Variants of a minibinder against dihydroneopterin triphosphate 2'-epimerase

The target, a bacterial dihydroneopterin triphosphate 2'-epimerase: MNPATAVIRISNLRLRTFIGFNPDERTKQQDVVINVEIHHELRPAALHDDVSGALDYKAISKAIIRHVEQGRFLLLEKLTHDLIGICSRDPAVLQARVTVDKPHALRFADSVSITLEYQAQSARASHEVHHDNHPRPLSQAS

The starting binder, 83 residues long: SEIREMFEELFGIIDEKYEKYDEVVDAMYAKINAMKDEEKAARQERKLRRYQRQHERLMRKLKRRERQLRRMLREEEAEEEEQ

Predicted structure:
Amino acid sequence: MNPATAVIRISNLRLRTFIGFNPDERTKQQDVVINVEIHHELRPAALHDDVSGALDYKAISKAIIRHVEQGRFLLLEKLTHDLIGICSRDPAVLQARVTVDKPHALRFADSVSITLEYQAQSARASHEVHHDNHPRPLSQAS
Amino acid sequence: SEIREMFEELFGIIDEKYEKYDEVVDAMYAKINAMKDEEKAARQERKLRRYQRQHERLMRKLKRRERQLRRMLREEEAEEEEQ
């Protein structure tokens, strides 16, 4: 009846990069820990065990790893925004959430982190107009 | 006080562990990047991942102990103010 959706999670992906604008942060790499949650359409082909229907999370993971390890970032916001772009390239992606943690970045804290979210415009447009049932753009189900 | 000394000592230990961690991880990455054999590089990467997980587990234990000592120090300071 309704299109099935699935959630893929990449949990605690730990990578090294240059992150931060302080002088020592620009010359030494630090750990970042990345958590990704992608809500995507589950294509009928996937329900019949056909790989052509699958979201290619390996390709997404490889793109994330390459971007982070080959990059240099001043702001967590920029890094996290870039990762949102990578996670949302496939048209099957309906929503994505990316959190980037910088462990040990602040004394007395376990980490400092930024979370960004993406909502596909097509996901919002696929909801017909429902009188008095038009919440903000992002959590609608039909 | 004895609690204050323990807290400061543990704090220094945590900082030293992070400094050592960065040295070890950077050296392991340099070794991996110099390897031409993909299978050997993959084995070294798995060793790196194990080391990182062990470090994370240790730091959780040390930070838990640090929070405990911090609470005890606050209690000690409150008692001293009553006197």
């Amino acid at each position: 009846m309704n299109p099935a959706t699935a959630v893929i999670r990449i949990s605690n992906l730990r990578l090294r990069t240059f992150i931060g604008f302080n002088p020592d942060e620009r010359t030494k790499q630090q750990d970042v820990v990345i958590n990704v949650e992608i809500h995507h359409e589950l294509r009928p082909a996937a329900l019949h065990d056909d790989v052509s229907g699958a979201l290619d999370y390996k390709a997404i993971s490889k793109a994330i790893i390459r971007h982070v390890e080959q990059g240099r970032f001043l702001l967590l916001e920029k890094l996290t925004h870039d990762l949102i772009g990578i996670c949302s390239r496939d048209p099957a992606v309906l929503q994505a959430r990316v959190t980037v943690d910088k462990p040990h970045a602040l004394r007395f804290a376990d980490s400092v982190s930024i979370t960004l979210e993406y909502q596909a415009q097509s996901a919002r447009a696929s909801h017909e107009v429902h009188h008095d049932n038009h919440p903000r753009p992002l959590s609608q189900a039909s | 006080s004895e609690i204050r000394e323990m807290f400061e000592e543990l704090f220094g230990i945590i900082d030293e562990k992070y400094e050592k961690y960065d040295e070890v991880v950077d050296a392991m990455y340099a070794k991996i990047n110099a390897m031409k054999d993909e299978e050997k590089a993959a084995r070294q990467e798995r060793k790196l991942r194990r080391y990182q997980r062990q470090h994370e587990r240790l730091m959780r234990k040390l930070k838990r102990r640090e929070r405990q000592l911090r609470r005890m120090l606050r209690e000690e300071e409150a008692e001293e103010e009553e006197q």

The site combines target strands bearing R14, R16 and D31 with a loop bearing H104, R107, F108 and D110. Two binder helices lie across it. All structures and changes in binding described here come from computation, not from measurement. Each variant is made from the best design so far, the incumbent, and compared with it.

1. If E56D were made, would binding to the target suffer? No, it is predicted to hold steady. In the binder's second helix, glutamate and the shorter aspartate both form a salt bridge with target R14, so either length seems adequate here. The starting design remains the incumbent.

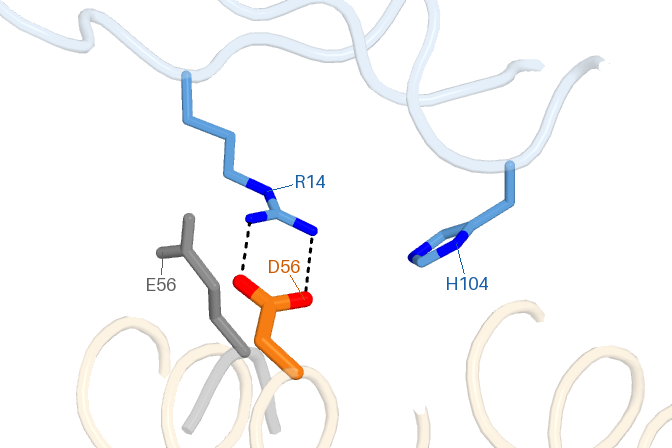
E56D beside target R14 and H104, with the old side chain gray, the new one orange and target residues blue. Only one of the repeated predictions is pictured each time, with dashes for its possible hydrogen bonds; some don't hold up in repeat predictions, and the text doesn't count them.

2. Is binding preserved in the D22E variant? No, predicted binding is reduced. Binder D22, in the first helix, pairs with target R16, while the glutamate variant cannot be placed reliably on the target. The charge is unchanged, which suggests that length matters here. D22 stays.

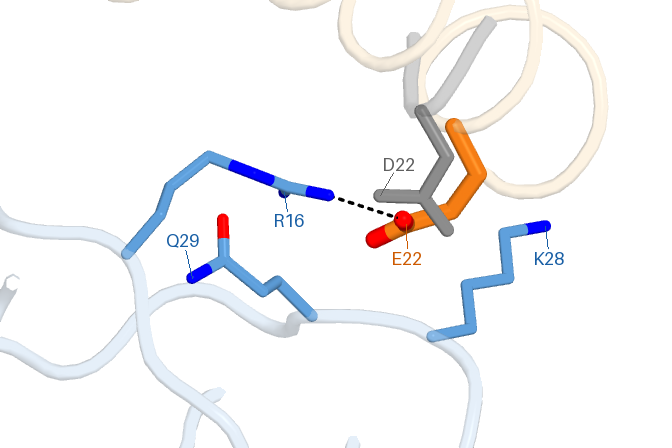
D22E with target R16, K28 and Q29.

3. What is the verdict on R70A? Beneficial, as modelled. Binder R70, in the second helix, rests against target F108, whereas alanine makes no lasting contact. Elsewhere, binder D15 gains a salt bridge and F11 a backbone hydrogen bond to target R107, and binder D22 meets target K28. Removing the long side chain may let the first helix settle more closely. R70A is carried forward.

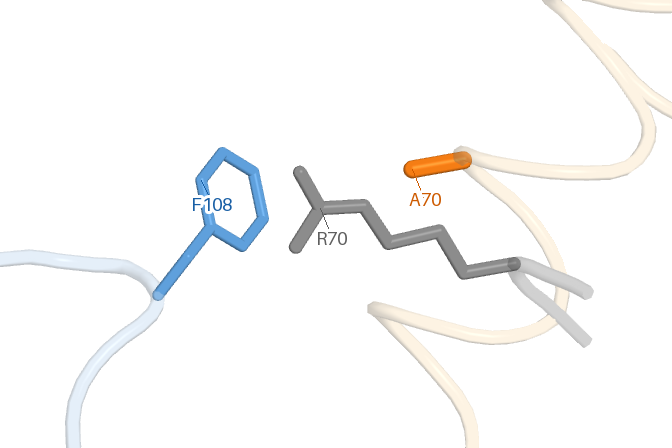
R70A beside target F108.

4. How does the variant with F7L and N33K compare with the incumbent? It comes out ahead in predicted affinity. In the first helix, binder F7 only grazes target F108, while leucine sits against the ring. N33 has no stable partner, and lysine just reaches target E69. Binder F11 also gains packing on target F108 and binder R67 a salt bridge to target D110, though hydrogen bonds to target R107 and H104 disappear. Better hydrophobic fit is plausible, but neither mutation is tested alone. Both are kept.

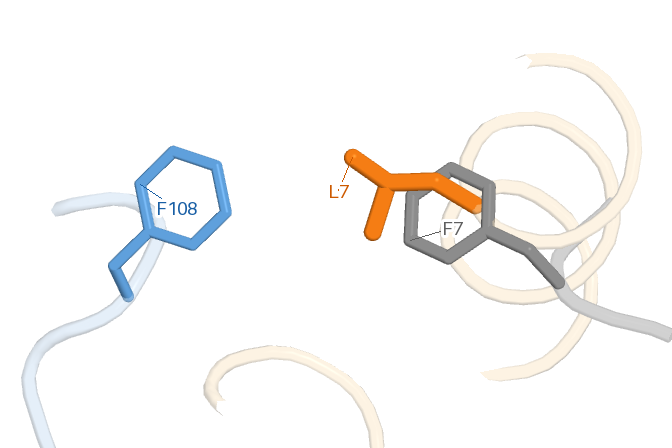
F7L beside target F108.

5. Is Q52F a gain, a loss or neutral? A predicted loss. Binder Q52, in the second helix, lies against target R14, and so does phenylalanine. The contacts do not explain the drop, though a flexible polar side chain may suit this charged neighbor better than a bulky ring. Q52 stays.

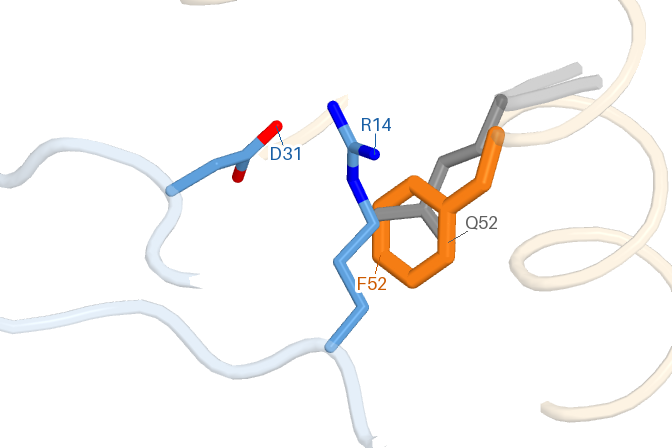
Q52F with target R14 and D31.

6. If E56D were made in the present incumbent, would binding suffer? No, computed binding is again about the same. Either acid pairs with target R14. Binder Y21 adds a hydrogen bond to that arginine without evident benefit, and the mutation is set aside.

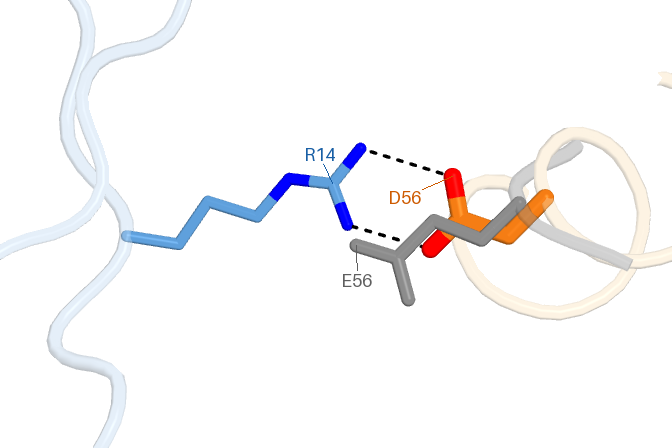
E56D beside target R14.

7. Is binding preserved with D22R? No, it is predicted to fall sharply. The binder's aspartate forms a salt bridge with target R16, and with arginine no dependable bound arrangement emerges. Repulsion between the two positive side chains is the likely cause. The incumbent stands.

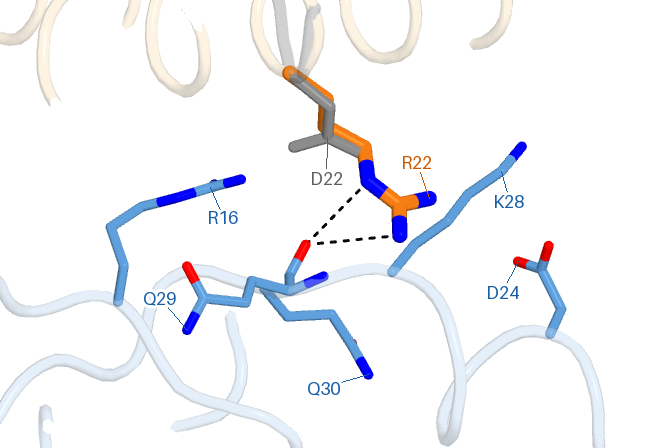
D22R with target R16, D24, K28, Q29 and Q30.

8. What is the verdict on E19D? Neutral, by prediction. Binder E19, in the first helix, has no persistent target contact, and aspartate only brushes target K28. Shortening so loosely engaged an acid seems to matter little. E19 stays.

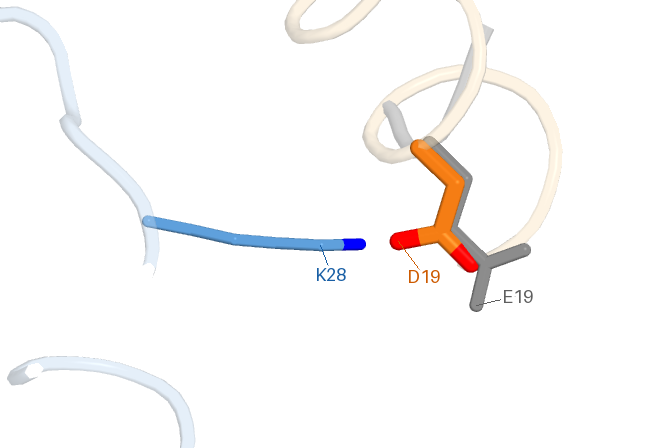
E19D beside target K28.

9. How does Y21A compare with the incumbent? Its predicted affinity falls far short. Binder Y21, in the first helix, both presses against target D31 and hydrogen bonds to it. Alanine lacks the ring and the hydroxyl, which probably explains why the variant finds no convincing placement. Y21 is retained.

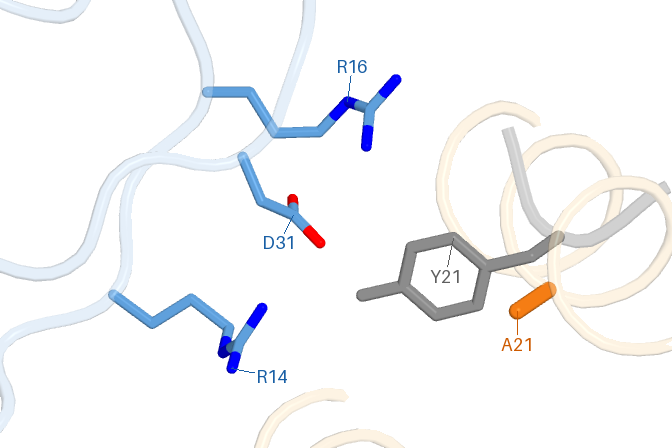
Y21A with target R14, R16 and D31.

10. Are E66Q and A70V together a gain, a loss or neutral? A loss in modelled binding. In the second helix, binder E66 lies against target R107 and F108 and pairs with the arginine's charge, while A70 by now also touches F108. Glutamine only skims those residues, valine holds no contact, and binder R67 loses its contacts with target F108 and D110. Lost charge, added bulk or both could be responsible. Neither mutation is kept.

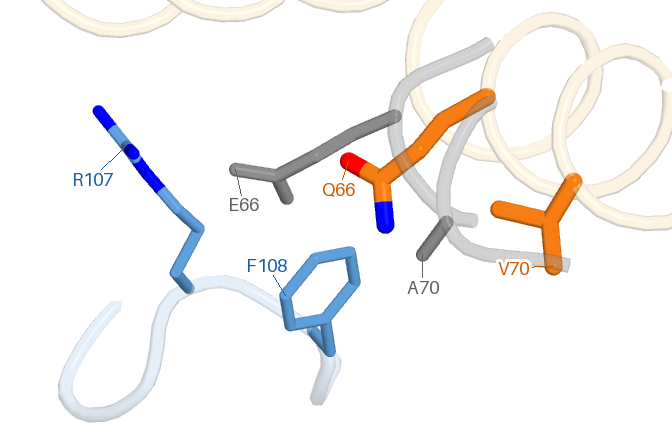
E66Q and A70V with target R107 and F108.

11. If E19Q and Q52K were made, would binding suffer? Yes, it is predicted to suffer badly. Binder E19 has no regular partner and Q52 leans on target R14, while the variant has no trustworthy bound position. A lysine beside that arginine is the likelier culprit, but the two mutations are not separated. Both are dropped.

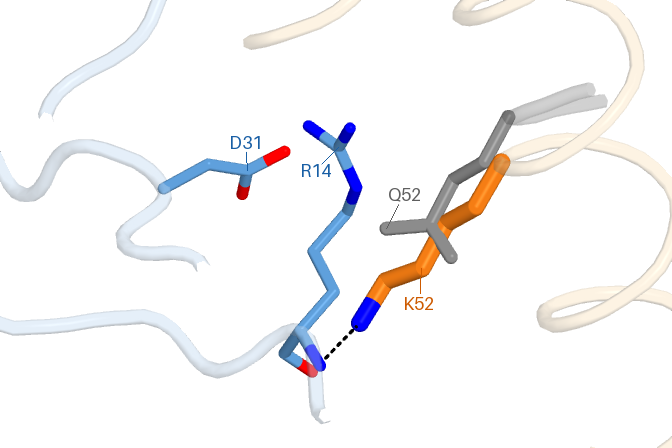
Q52K with target R14 and D31.

12. Is binding preserved when D22E is made in this incumbent? No, computed binding is again reduced. This time glutamate keeps the salt bridge to target R16, and binder M59 and K63 gain contact with target H104. The contacts do not account for the loss, though aspartate may make the bridge with better geometry. D22 stays.

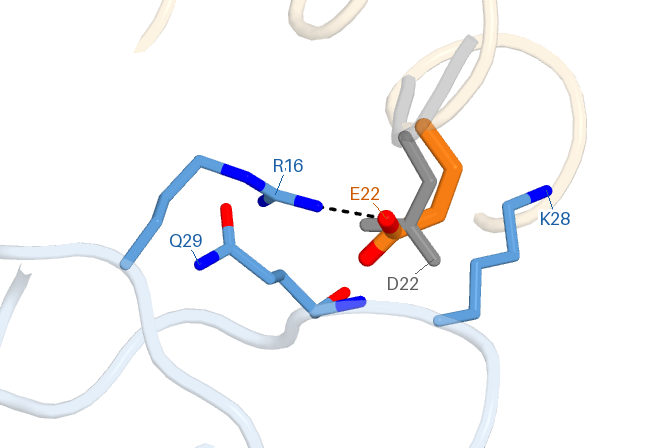
D22E with target R16, K28 and Q29.

13. What is the verdict on Y18Q? Beneficial, in the prediction. Binder Y18, in the first helix, rests on target H104, which glutamine hardly reaches. Binder E56 now packs against that histidine and hydrogen bonds to it, so removing the ring may make room for the second helix. The gain comes even though E56 nears the negative charge of target D31 and binder E66 loses its salt bridge to target R107. Y18Q joins the incumbent.

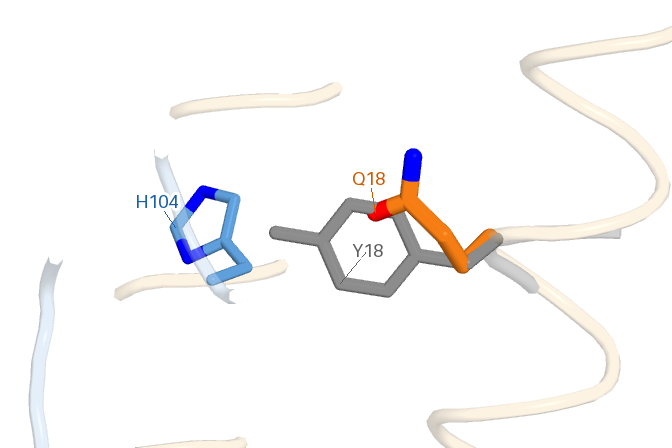
Y18Q beside target H104.

14. How does E66F compare with the incumbent? It falls short in predicted affinity. Binder E66 contacts target R107 and F108 and hydrogen bonds to the F108 backbone. Phenylalanine keeps only the packing on F108, and binder A70 loses contact with that residue. New interactions, including a salt bridge from binder K33 to target E69, apparently fail to compensate. E66 stays.

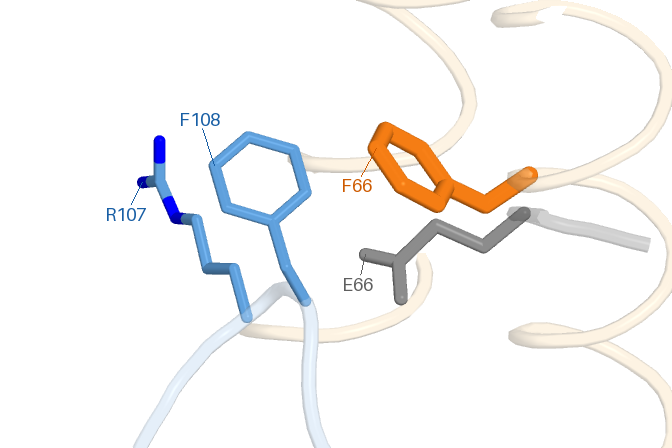
E66F with target R107 and F108.

15. Is K63R a gain, a loss or neutral? Neutral, as computed. From the second helix, lysine hydrogen bonds to the backbone of target L106 and A109, and arginine to that of H104 and A109. Either long, positive donor seems to suit the loop. Binder R60 gains a salt bridge to target D110 and binder E56 no longer crowds target D31, with no net benefit. K63 stays.

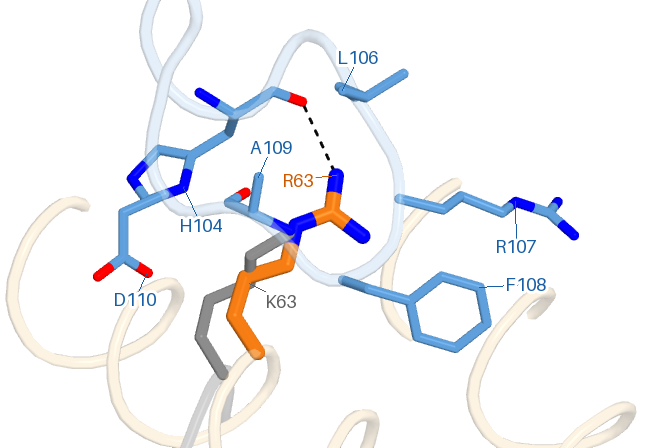
K63R with target H104, L106, R107, F108, A109 and D110.

16. If E56D were made with Y18Q in place, would binding suffer? No, it is actually predicted to improve. Aspartate keeps the salt bridge to target R14 and the hydrogen bond to target H104. It gives up glutamate's packing on both but avoids the like charge of target D31. That repulsion appears only after Y18Q, which may explain the earlier neutral results. Since K63R also relieves it without a gain, new packing of binder K63 on target H104 may contribute too. E56D is carried forward.

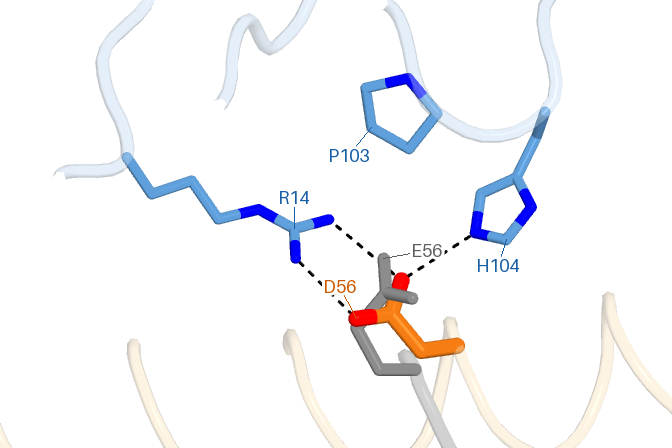
E56D with target R14, P103 and H104.

17. Is binding preserved with Q52D and K63Y? No, predicted binding is greatly reduced. Binder Q52 lies along target R14, and binder K63 touches target H104 and hydrogen bonds to the L106 backbone. The variant cannot be positioned with confidence. Aspartate may be too short or tyrosine too bulky, but neither can be singled out. The incumbent stands.

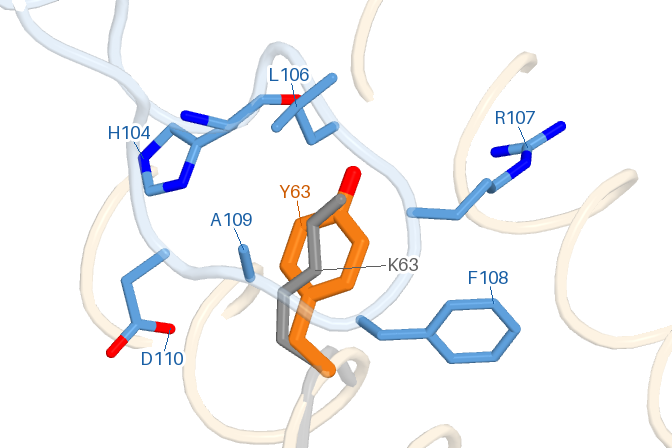
K63Y, with the variant laid onto the earlier design's pose, beside target H104, L106, R107, F108, A109 and D110.

18. What is the verdict on Y29D? Neutral, as modelled. Binder Y29, in the first helix, rests on target R16 and hydrogen bonds to the backbone of target R14. Aspartate loses both contacts and sits near the like charge of target E69. A new hydrogen bond from binder Y21 to target R14 may offset this, but the contacts leave the result largely unexplained. Y29 stays.

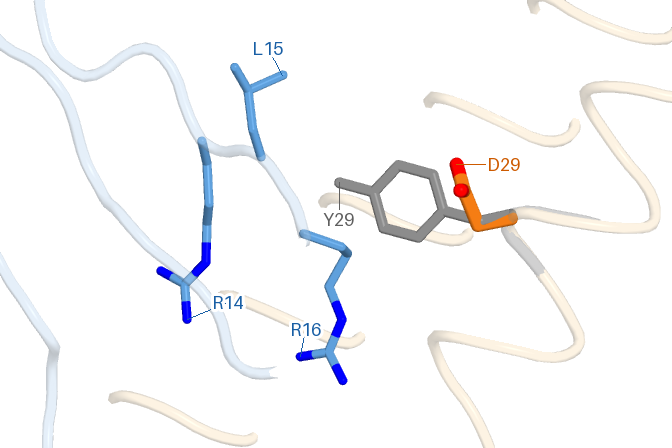
Y29D with target R14, L15 and R16.

The best design overall is variant 16, carrying F7L, Y18Q, N33K, E56D and R70A. It is predicted to bind far better than the start, and its interface is modelled with confidence.

Its sequence: SEIREMLEELFGIIDEKQEKYDEVVDAMYAKIKAMKDEEKAARQERKLRRYQRQHDRLMRKLKRRERQLARMLREEEAEEEEQ

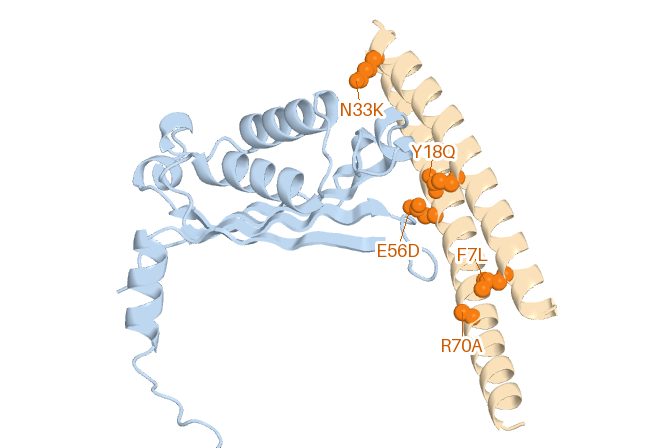
The final complex, with the target pale blue, the binder pale orange and the side chains that differ from the start as orange spheres.

What does this target want from a binder? Along the strands, the predictions favor acids facing the target's arginines: binder D22 and D26 at R16, and binder D56 at R14. Aspartate is preferred to glutamate at position 22 in both designs tested, but at 56 only once Q18 is present. They also favor tyrosine at binder position 21 against target D31, and glutamine at 52 beside target R14.

At the loop, the favored design surrounds target F108 with nonpolar binder residues L7, F11 and the small A70, while binder E66 and R67 hydrogen bond to its backbone. Binder D15 and R67 pair with target R107 and D110, respectively. Near target H104, glutamine is favored over tyrosine at binder position 18, and either lysine or arginine serves at 63. Binder positions 19 and 29 tolerate aspartate.

The predictions argue against lengthening binder D22 or reversing its charge, trimming Y21 to alanine, restoring arginine at 70, and placing phenylalanine at 52 or 66. The combinations E66Q with A70V, E19Q with Q52K, and Q52D with K63Y are also disfavored, though that evidence applies only to each pair as a whole.